# Reading an antibody interface, mutation by mutation

The starting design was an antibody Fv directed at an Hpt domain-containing protein from Candidatus Kryptonium thompsoni.

Target sequence: MGDIPADEWKKLIKFFIDTAEEKVNQMKKALETKDLKVIQLYAHQLKGSGEAFGFQEITEISELIEQKCILDSCSDDELCKMIQKLSDTIEKFKSRYIN

Starting design: VH: QVQLVQSGAEVKKPGASVKVSCKASGYTFDDLVISWVRQAPGQGLEWMGVIVSPLAQLYAQKLQGRVTMTTDTSTSTAYMELRSLRSDDTAVYYCARIGRMTFDVWGQGTTVTVSS VL: DIQMTQSPSSLSASVGDRVTITCRASEDINNALSWYQQKPGKAPKLLIYASSKLQTGVPSRFSGSGSGTDFTLTISSLQPEDFATYYCQQYFALFTFGQGTKLEIK

Co-folded model of the target and the binder:
Amino acid sequence: MGDIPADEWKKLIKFFIDTAEEKVNQMKKALETKDLKVIQLYAHQLKGSGEAFGFQEITEISELIEQKCILDSCSDDELCKMIQKLSDTIEKFKSRYIN
Amino acid sequence: QVQLVQSGAEVKKPGASVKVSCKASGYTFDDLVISWVRQAPGQGLEWMGVIVSPLAQLYAQKLQGRVTMTTDTSTSTAYMELRSLRSDDTAVYYCARIGRMTFDVWGQGTTVTVSS
Amino acid sequence: DIQMTQSPSSLSASVGDRVTITCRASEDINNALSWYQQKPGKAPKLLIYASSKLQTGVPSRFSGSGSGTDFTLTISSLQPEDFATYYCQQYFALFTFGQGTKLEIK
């Protein structure tokens, strides 16, 4: 995790984290129906917003998920594990920056 | 590759409002984080505020109450409106995308001239 | 507010010179500092982020250093296209720009 600015940023970080949680929940639901385009879309969005706030781990996992969806190159089990890792990472940052 | 294209120059009278647009092109989706920066003639850069799409904003204290920043995620466009214009609001207005908490992509600038 | 003070305000130098520009923060900002180059009539361009990390596409003659309150931008061998105004910016607590350093041909 890169340098995080002072408490003035908490409002924006909370908004990012809350929406990231919602997007991961949508990705989990989309996996149940193998809707790779929905998973790809949300992964792409989290890659961009993770990059904006310097949450490199979120950006890296999201990029991997996006690329696997574009290439249609991994099993549902592998994709589920990557989405769960993304979810766990978001929760880690939520606990660290929001309580 | 993301590019930011801003609306054209504006000439305004004191007391009017101006709304500047900033359209992202390329494969950029709903999570744009856009900051606005202005530069008066011959002066340095002044940060105005930041918007996290869709609806979280922080504004510079000097401009609180006079500025509104919005986005239209369907068109990947950010807007900055400055109200109750004064002659010292004459400046070039830039939008910039935030990446790694810095301004890594800038629009070309929009000249706003406020004169009586 | 965190104030950023650049030195010098202007500087004259020749092609090939080594140039150093400094930026001081009014309080500890860790490494949350960026440097921008701006040519007349153009938007600023990001050169350095996180005090010392070079933005993609920026020539390696540019380097940054510092942590805490004191930061430097160095150009190791000045080129004709490097004559511009340079700004530091803290991003530790929102954003504040330095007042700029104008680099001119001697």
């Amino acid at each position: 995790m890169g340098d995080i600015p002072a408490d003035e940023w908490k409002k924006l970080i909370k908004f990012f984290i809350d929406t990231a949680e919602e997007k991961v929940n949508q990705m989990k639901k989309a996996l149940e129906t193998k809707d790779l385009k929905v998973i790809q879309l949300y992964a792409h969005q989290l890659k961009g917003s993770g990059e904006a706030f310097g949450f490199q781990e979120i950006t890296e996992i999201s990029e991997l998920i996006e690329q696997k969806c574009i290439l249609d190159s991994c099993s549902d089990d592998e994709l589920c594990k990557m989405i769960q890792k993304l979810s766990d990472t978001i929760e880690k940052f939520k606990s660290r920056y929001i309580n | 590759q993301v590019q930011l294209v801003q609306s054209g120059a504006e000439v305004k009278k004191p007391g009017a409002s101006v709304k500047v647009s900033c359209k992202a092109s390329g494969y950029t989706f709903d999570d744009l984080v856009i900051s606005w920066v202005r530069q008066a003639p011959g002066q340095g850069l002044e940060w105005m505020g930041v918007i996290v799409s869709p609806l979280a904003q922080l504004y510079a204290q000097k401009l609180q109450g006079r500025v509104t920043m919005t986005t239209d995620t369907s068109t990947s466009t950010a807007y900055m409106e400055l109200r109750s214009l004064r002659s010292d609001d004459t400046a070039v207005y830039y939008c910039a995308r935030i990446g790694r908490m810095t301004f890594d992509v800038w629009g070309q600038g929009t000249t706003v001239t406020v004169s009586s | 507010d965190i104030q950023m003070t650049q030195s010098p305000s202007s500087l004259s130098a020749s092609v090939g010179d080594r140039v150093t520009i400094t930026c001081r923060a009014s309080e500890d900002i860790n490494n949350a500092l960026s440097w921008y180059q701006q040519k007349p009539g153009k938007a600023p361009k990001l050169l350095i982020y996180a005090s010392s990390k070079l933005q993609t596409g920026v020539p390696s003659r540019f380097s940054g250093s510092g942590s805490g309150t004191d930061f430097t931008l160095t150009i190791s061998s000045l080129q004709p296209e490097d004559f511009a105004t340079y700004y530091c910016q803290q991003y530790f607590a929102l954003f504040t720009f330095g007042q700029g350093t104008k680099l001119e041909i001697k």

All structures and binding effects described here came from computation, not measurement. Residues are numbered sequentially along each chain, without an antibody numbering scheme.

The Fv sat across a largely helical surface. Heavy-chain CDR-H2 covered target Leu12, Phe15 and Phe53, while CDR-H3 hydrogen-bonded to the backbone of target Glu51 and Ala52. CDR-H1 met a polar patch comprising target Lys23, His44, Gln45 and Ser49. Light-chain CDR-L3 rested against target Glu8 and Trp9.

Each design was made from the best one so far, the incumbent, and compared with it.

## 1. Heavy-chain I98M and light-chain N30G

Heavy-chain Ile98 lay against target Ala52, while light-chain Asn30 had no lasting contact. The variant was predicted to perform better than the starting design and became the incumbent.

Met98 only grazed Ala52, and Gly30 made no stable contact. However, light-chain Tyr91 and Phe92 gained backbone hydrogen bonds to target Trp9. The benefit may have been indirect, through the seating of the loops, and could not be assigned to either mutation.

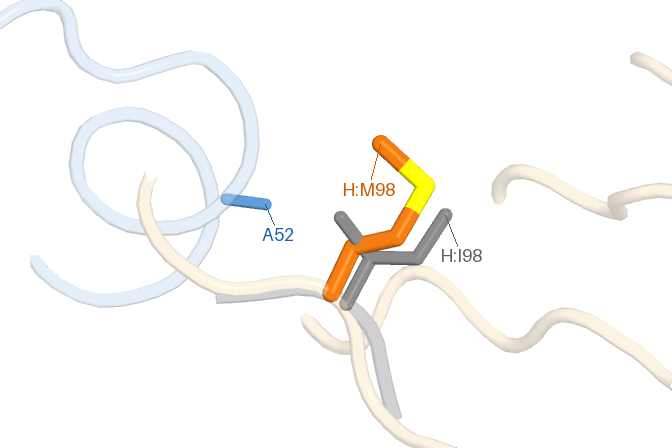
Heavy-chain I98M beside target Ala52, with the old side chain gray, the new one orange and target residues blue. Dashes in these pictures mark polar contacts in a single prediction; only those that persist from model to model count as bonds in the text.

## 2. Light-chain A32M and Y91R

Ala32 in CDR-L1 had no persistent contact, and Tyr91 made a backbone hydrogen bond to target Trp9. This design outperformed the incumbent in modelled binding, and both mutations were carried forward.

Met32 reached Asp3, Ile4 and Pro5 in the target's N-terminal loop, while Arg91 kept the backbone bond. The long, flexible methionine plausibly helped by covering surface that alanine could not reach, although it was not tested alone. The gain came despite heavy-chain Arg100 losing its salt bridge to target Glu51.

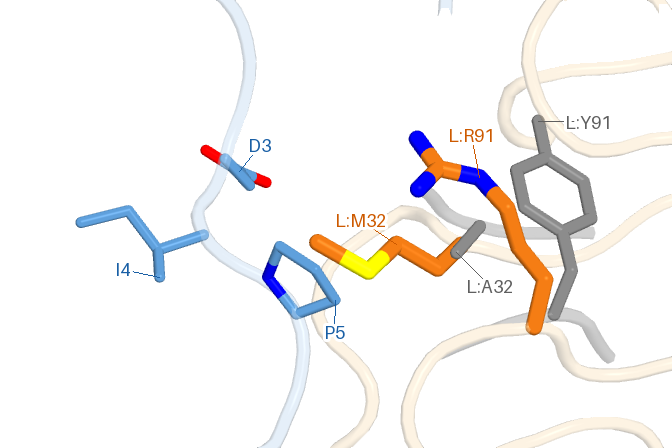
Light-chain A32M and Y91R with target Asp3, Ile4 and Pro5.

## 3. Light-chain F92M and F95L

Phe92 lay against target Pro5 and Ala6, with backbone hydrogen bonds to Ala6 and Trp9. Phe95 leaned on that same tryptophan. Predicted binding strength held steady, so the incumbent stayed.

Met92 kept the Pro5 and Ala6 contacts but lost the bond to Trp9, and Leu95 still met the indole. Heavy-chain Val50 and Met98 gained contact with Trp9 as light-chain Leu94 lost it. Aliphatic side chains apparently could stand in for both rings.

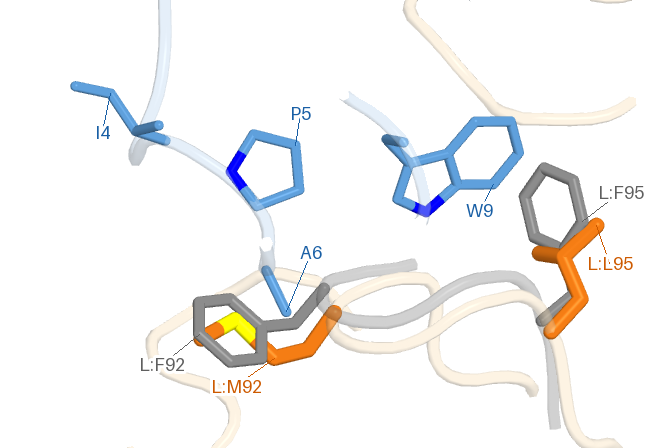
Light-chain F92M and F95L with target Ile4, Pro5, Ala6 and Trp9.

## 4. Heavy-chain M101F

Met101 nestled against target Trp9 and Phe53 and shared a backbone hydrogen bond with Ala52. The variant was expected to bind more weakly than the incumbent and was dropped.

Phe101 kept all these partners, so its contacts did not explain the loss. Perhaps a rigid ring fitted against the target's aromatics less comfortably than a flexible chain.

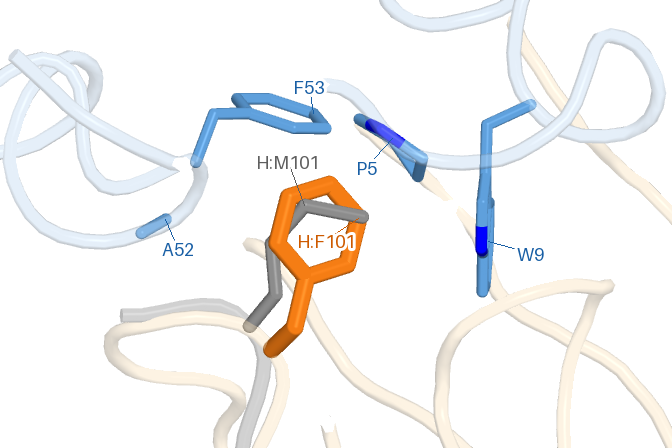
Heavy-chain M101F with target Pro5, Trp9, Ala52 and Phe53.

## 5. Heavy-chain G99A

Gly99 in CDR-H3 only brushed target Glu51 and Ala52. Computed binding was enhanced, and this design became the incumbent.

Ala99 touched them just as lightly. Alanine restricts a backbone more than glycine does, so it may have steadied the loop whose next residues, Arg100 and Met101, hydrogen-bonded to the target.

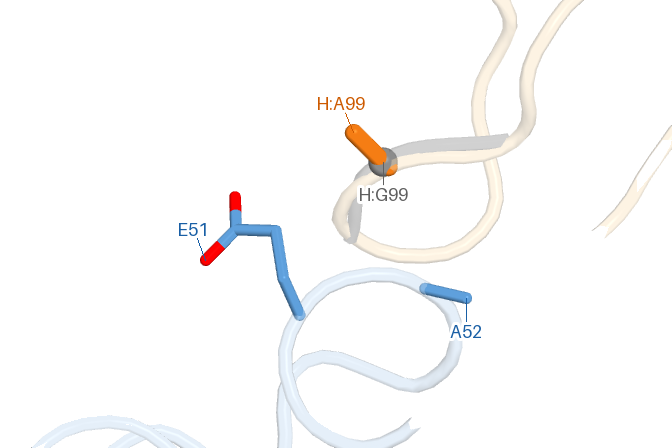
Heavy-chain G99A near target Glu51 and Ala52.

## 6. Heavy-chain V52E

Val52 sat against the hydrophobic cluster of target Leu12, Phe15 and Phe53. The mutation was predicted to be strongly unfavorable and was discarded.

The pose shifted. Glu52 still touched Phe15 but left Leu12 and Phe53, forming a salt bridge with target Lys23 and a hydrogen bond to Ser49. Heavy-chain Asp31 lost its own bridge to that lysine. The new polar bonds probably could not repay the lost hydrophobic packing.

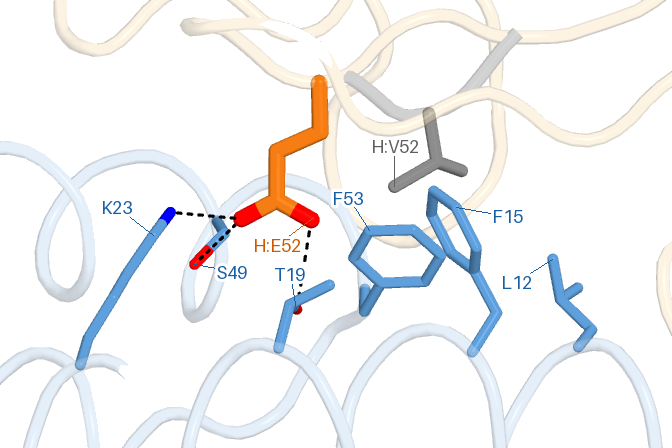
Heavy-chain V52E with target Leu12, Phe15, Lys23, Ser49 and Phe53.

## 7. Heavy-chain V50M and light-chain F95W

Heavy-chain Val50 skimmed target Trp9 and Leu12, while light-chain Phe95 rested on Trp9. In the model, the variant performed worse than the incumbent, and neither mutation was kept.

Met50 made fuller contact with both target residues, and Trp95 stayed against Trp9, but heavy-chain Pro54 lost target Phe15. Enlarging both side chains around one tryptophan may have crowded the site.

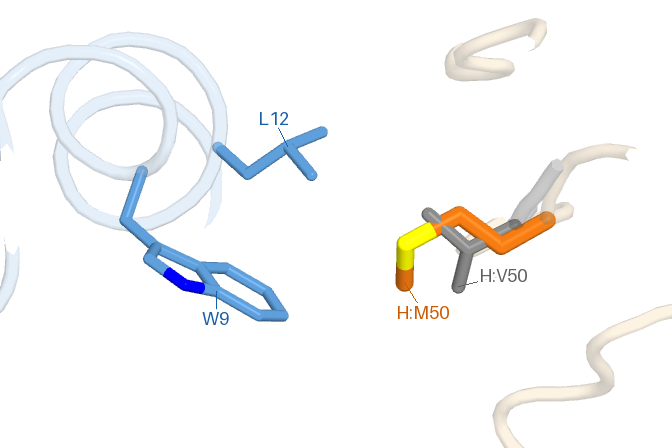
Heavy-chain V50M with target Trp9 and Leu12.

## 8. Heavy-chain D31E and R100E

Asp31 formed a salt bridge with target Lys23 and touched Gln45 and Ser49. Arg100 was again bridged to target Glu51, hydrogen-bonded to the backbone of Glu51 and Ala52, and lay against Gly54. This design underperformed the incumbent in predicted binding and was set aside.

Glu31 turned toward target His44 and Gly48, while Glu100 retained only the backbone bonds. Losing both salt bridges, and placing a negative charge near Glu51, offered a likely explanation.

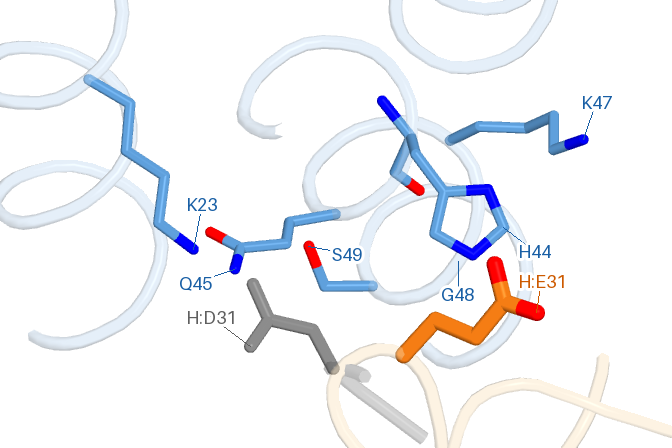
Heavy-chain D31E with target Lys23, His44, Gln45, Gly48 and Ser49.

## 9. Heavy-chain A99R and light-chain F92G

Heavy-chain Ala99 lightly touched target Glu51 and Ala52. Light-chain Phe92 covered target Pro5 and Ala6 and made backbone hydrogen bonds to Ala6 and Trp9. Modelled binding strength fell sharply, leaving the incumbent in place.

Arg99 found no salt bridge, and Gly92 kept only a faint contact with Ala6. Removing the ring and loosening CDR-L3 seemed the likelier cause, though the bulky arginine may also have contributed.

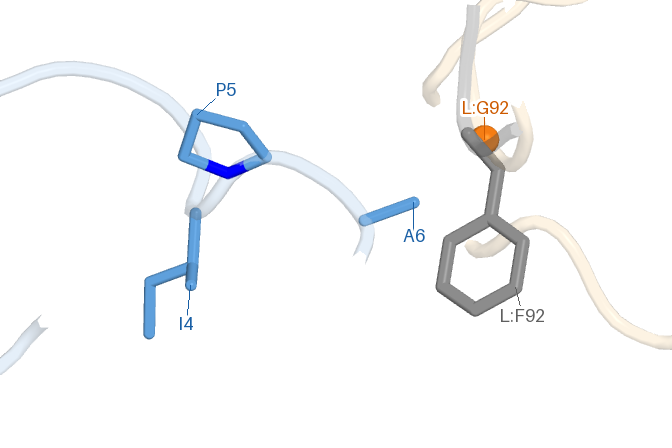
Light-chain F92G with target Ile4, Pro5 and Ala6.

## 10. Heavy-chain R100T and light-chain L94F

Heavy-chain Arg100 engaged target Glu51, Ala52 and Gly54, while light-chain Leu94 lay against target Glu8 and Trp9. The variant was expected to bind much more weakly than the incumbent and was not retained.

Thr100 kept the backbone bonds and the Gly54 contact but could not form the salt bridge. Phe94 had the same partners as leucine. The missing charge probably mattered, but design 2 had improved without that bridge, so a poorly fitting ring could also have been responsible.

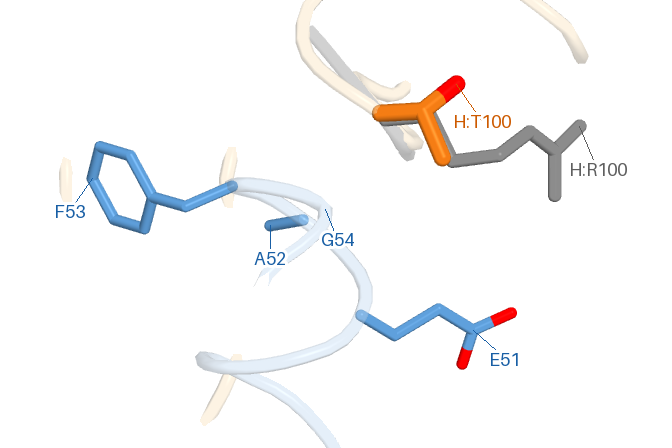
Heavy-chain R100T with target Glu51, Ala52, Phe53 and Gly54.

## 11. Heavy-chain D31N and P54W

Asp31 paired with target Lys23 and touched Gln45 and Ser49, while Pro54 rested on target Phe15. Predicted binding was diminished, and the incumbent remained.

Asn31 moved to target His44 and Gly48. Trp54 spread across target Phe16, Thr19, Lys23 and Gln45 and hydrogen-bonded to Ser49, but heavy-chain Val52 lost Phe15. The broader footprint apparently did not offset the lost salt bridge and disturbed hydrophobic packing.

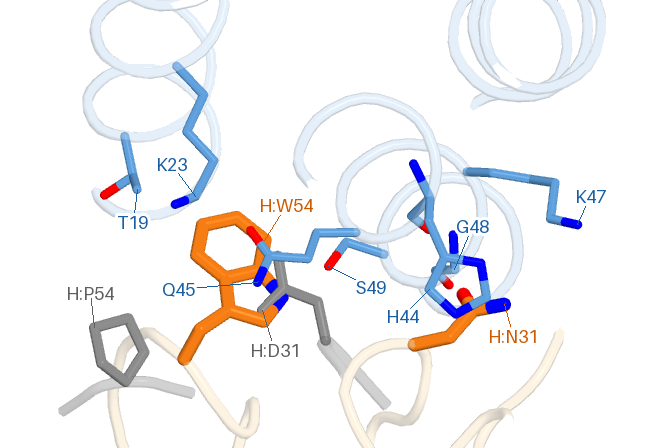
Heavy-chain D31N and P54W with target Thr19, Lys23, His44, Gln45, Gly48 and Ser49.

## 12. Light-chain R91K and F92L

Both original residues made backbone hydrogen bonds to target Trp9, and Phe92 also covered Pro5 and Ala6 and bonded to the Ala6 backbone. The pair was computed to be unfavorable and was dropped.

Lys91 kept its bond and added a salt bridge to target Asp3, but Leu92 retained only the bond to Ala6. Branched leucine may have covered Pro5 and Ala6 less well than phenylalanine or methionine, a cost that an exposed salt bridge might not repay.

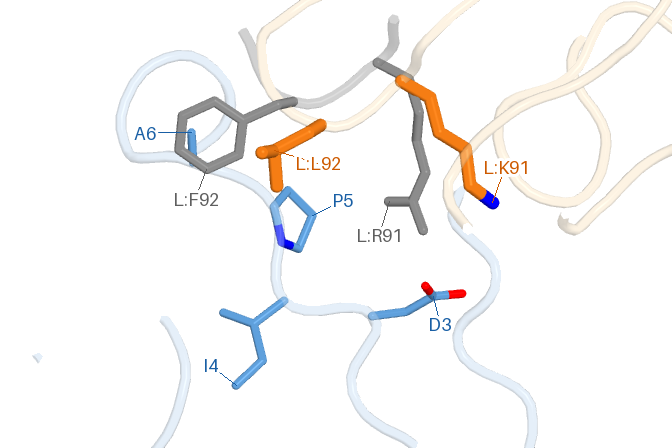
Light-chain R91K and F92L with target Asp3, Ile4, Pro5 and Ala6.

## 13. Heavy-chain L55D and light-chain F95Y

Heavy-chain Leu55 grazed target Phe15, and light-chain Phe95 lay against target Trp9. The variant was predicted to perform better and replaced the incumbent.

Asp55 and heavy-chain Ser53 now met Phe15, while Pro54 lost it. Tyr95 stayed against Trp9. Aspartate often suits tight turns and may have reshaped CDR-H2, while tyrosine preserved an aromatic face with little added bulk. Their separate contributions remained unresolved.

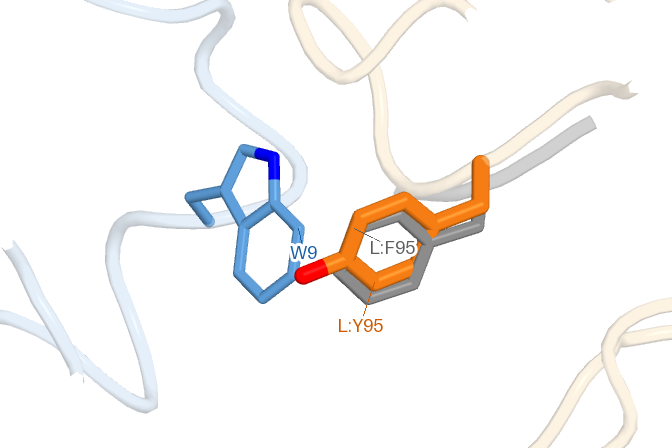
Light-chain F95Y beside target Trp9.

## 14. Light-chain S51A and F92Y

Ser51 in CDR-L2 had no regular contact, while Phe92 covered target Pro5 and Ala6 and bonded to the Ala6 backbone. This design matched the incumbent in modelled binding and was not adopted.

Ala51 stayed clear of the target. Tyr92 preserved the ring's contacts and restored the backbone bond to target Trp9, which the incumbent lacked, while heavy-chain Met98 lost target Phe53. The added hydroxyl seemed to offer little.

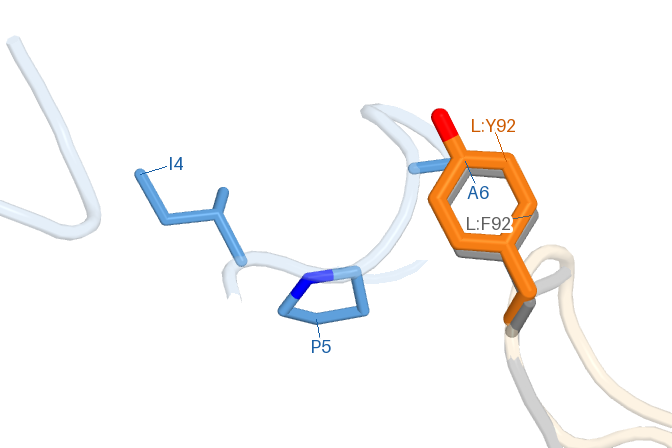
Light-chain F92Y with target Ile4, Pro5 and Ala6.

## 15. Heavy-chain T28S and light-chain F92Y

Heavy-chain Thr28 brushed target His44, and light-chain Phe92 held target Pro5 and Ala6 as before. Predicted binding strength was about the same, so the incumbent stood.

Ser28 hydrogen-bonded to His44, and Tyr92 again added the backbone bond to target Trp9. Hydrogen bonds at an interface's edge compete with water, which may explain why they brought no gain.

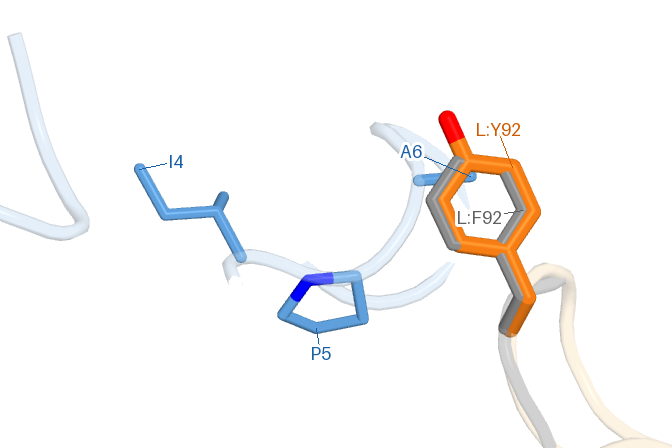
Light-chain F92Y near target Ile4, Pro5 and Ala6.

## The resulting antibody

Design 13 was the best overall, with a confidently modelled interface and much stronger predicted binding than the start. It carried heavy-chain L55D, I98M and G99A, and light-chain N30G, A32M, Y91R and F95Y.

Final design: VH: QVQLVQSGAEVKKPGASVKVSCKASGYTFDDLVISWVRQAPGQGLEWMGVIVSPDAQLYAQKLQGRVTMTTDTSTSTAYMELRSLRSDDTAVYYCARMARMTFDVWGQGTTVTVSS VL: DIQMTQSPSSLSASVGDRVTITCRASEDIGNMLSWYQQKPGKAPKLLIYASSKLQTGVPSRFSGSGSGTDFTLTISSLQPEDFATYYCQQRFALYTFGQGTKLEIK

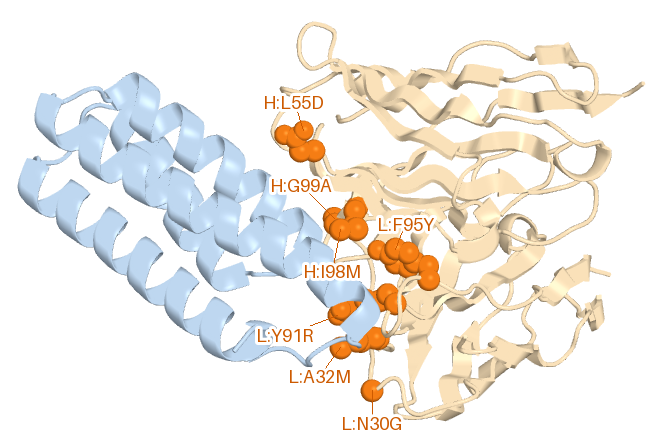
The final complex, with the target pale blue, the binder pale orange and side chains differing from the start as orange spheres.

## What this target wants from a binder

The predictions favored close, uncrowded packing on target Trp9, Leu12, Phe15 and Phe53. On the heavy chain, that meant a compact hydrophobic Val52, supported by Leu58, and a flexible Met101. Ala99 was preferred to glycine, and Arg100 supplied a positive charge opposite target Glu51 alongside backbone hydrogen bonds.

On the light chain, the favored design used the long Met32 to reach the target's N-terminal loop, with phenylalanine, tyrosine or methionine suitable at position 92 over Pro5 and Ala6. Leu94 and Tyr95 flanked target Trp9.

The predictions argued against a charge at heavy-chain 52 or a ring at 101. Less certainly, because the mutations came in pairs, they disfavored replacing heavy-chain Asp31 or Arg100, putting glycine or leucine at light-chain 92, and adding much bulk around target Trp9. New polar bonds did not rescue designs that gave up hydrophobic packing.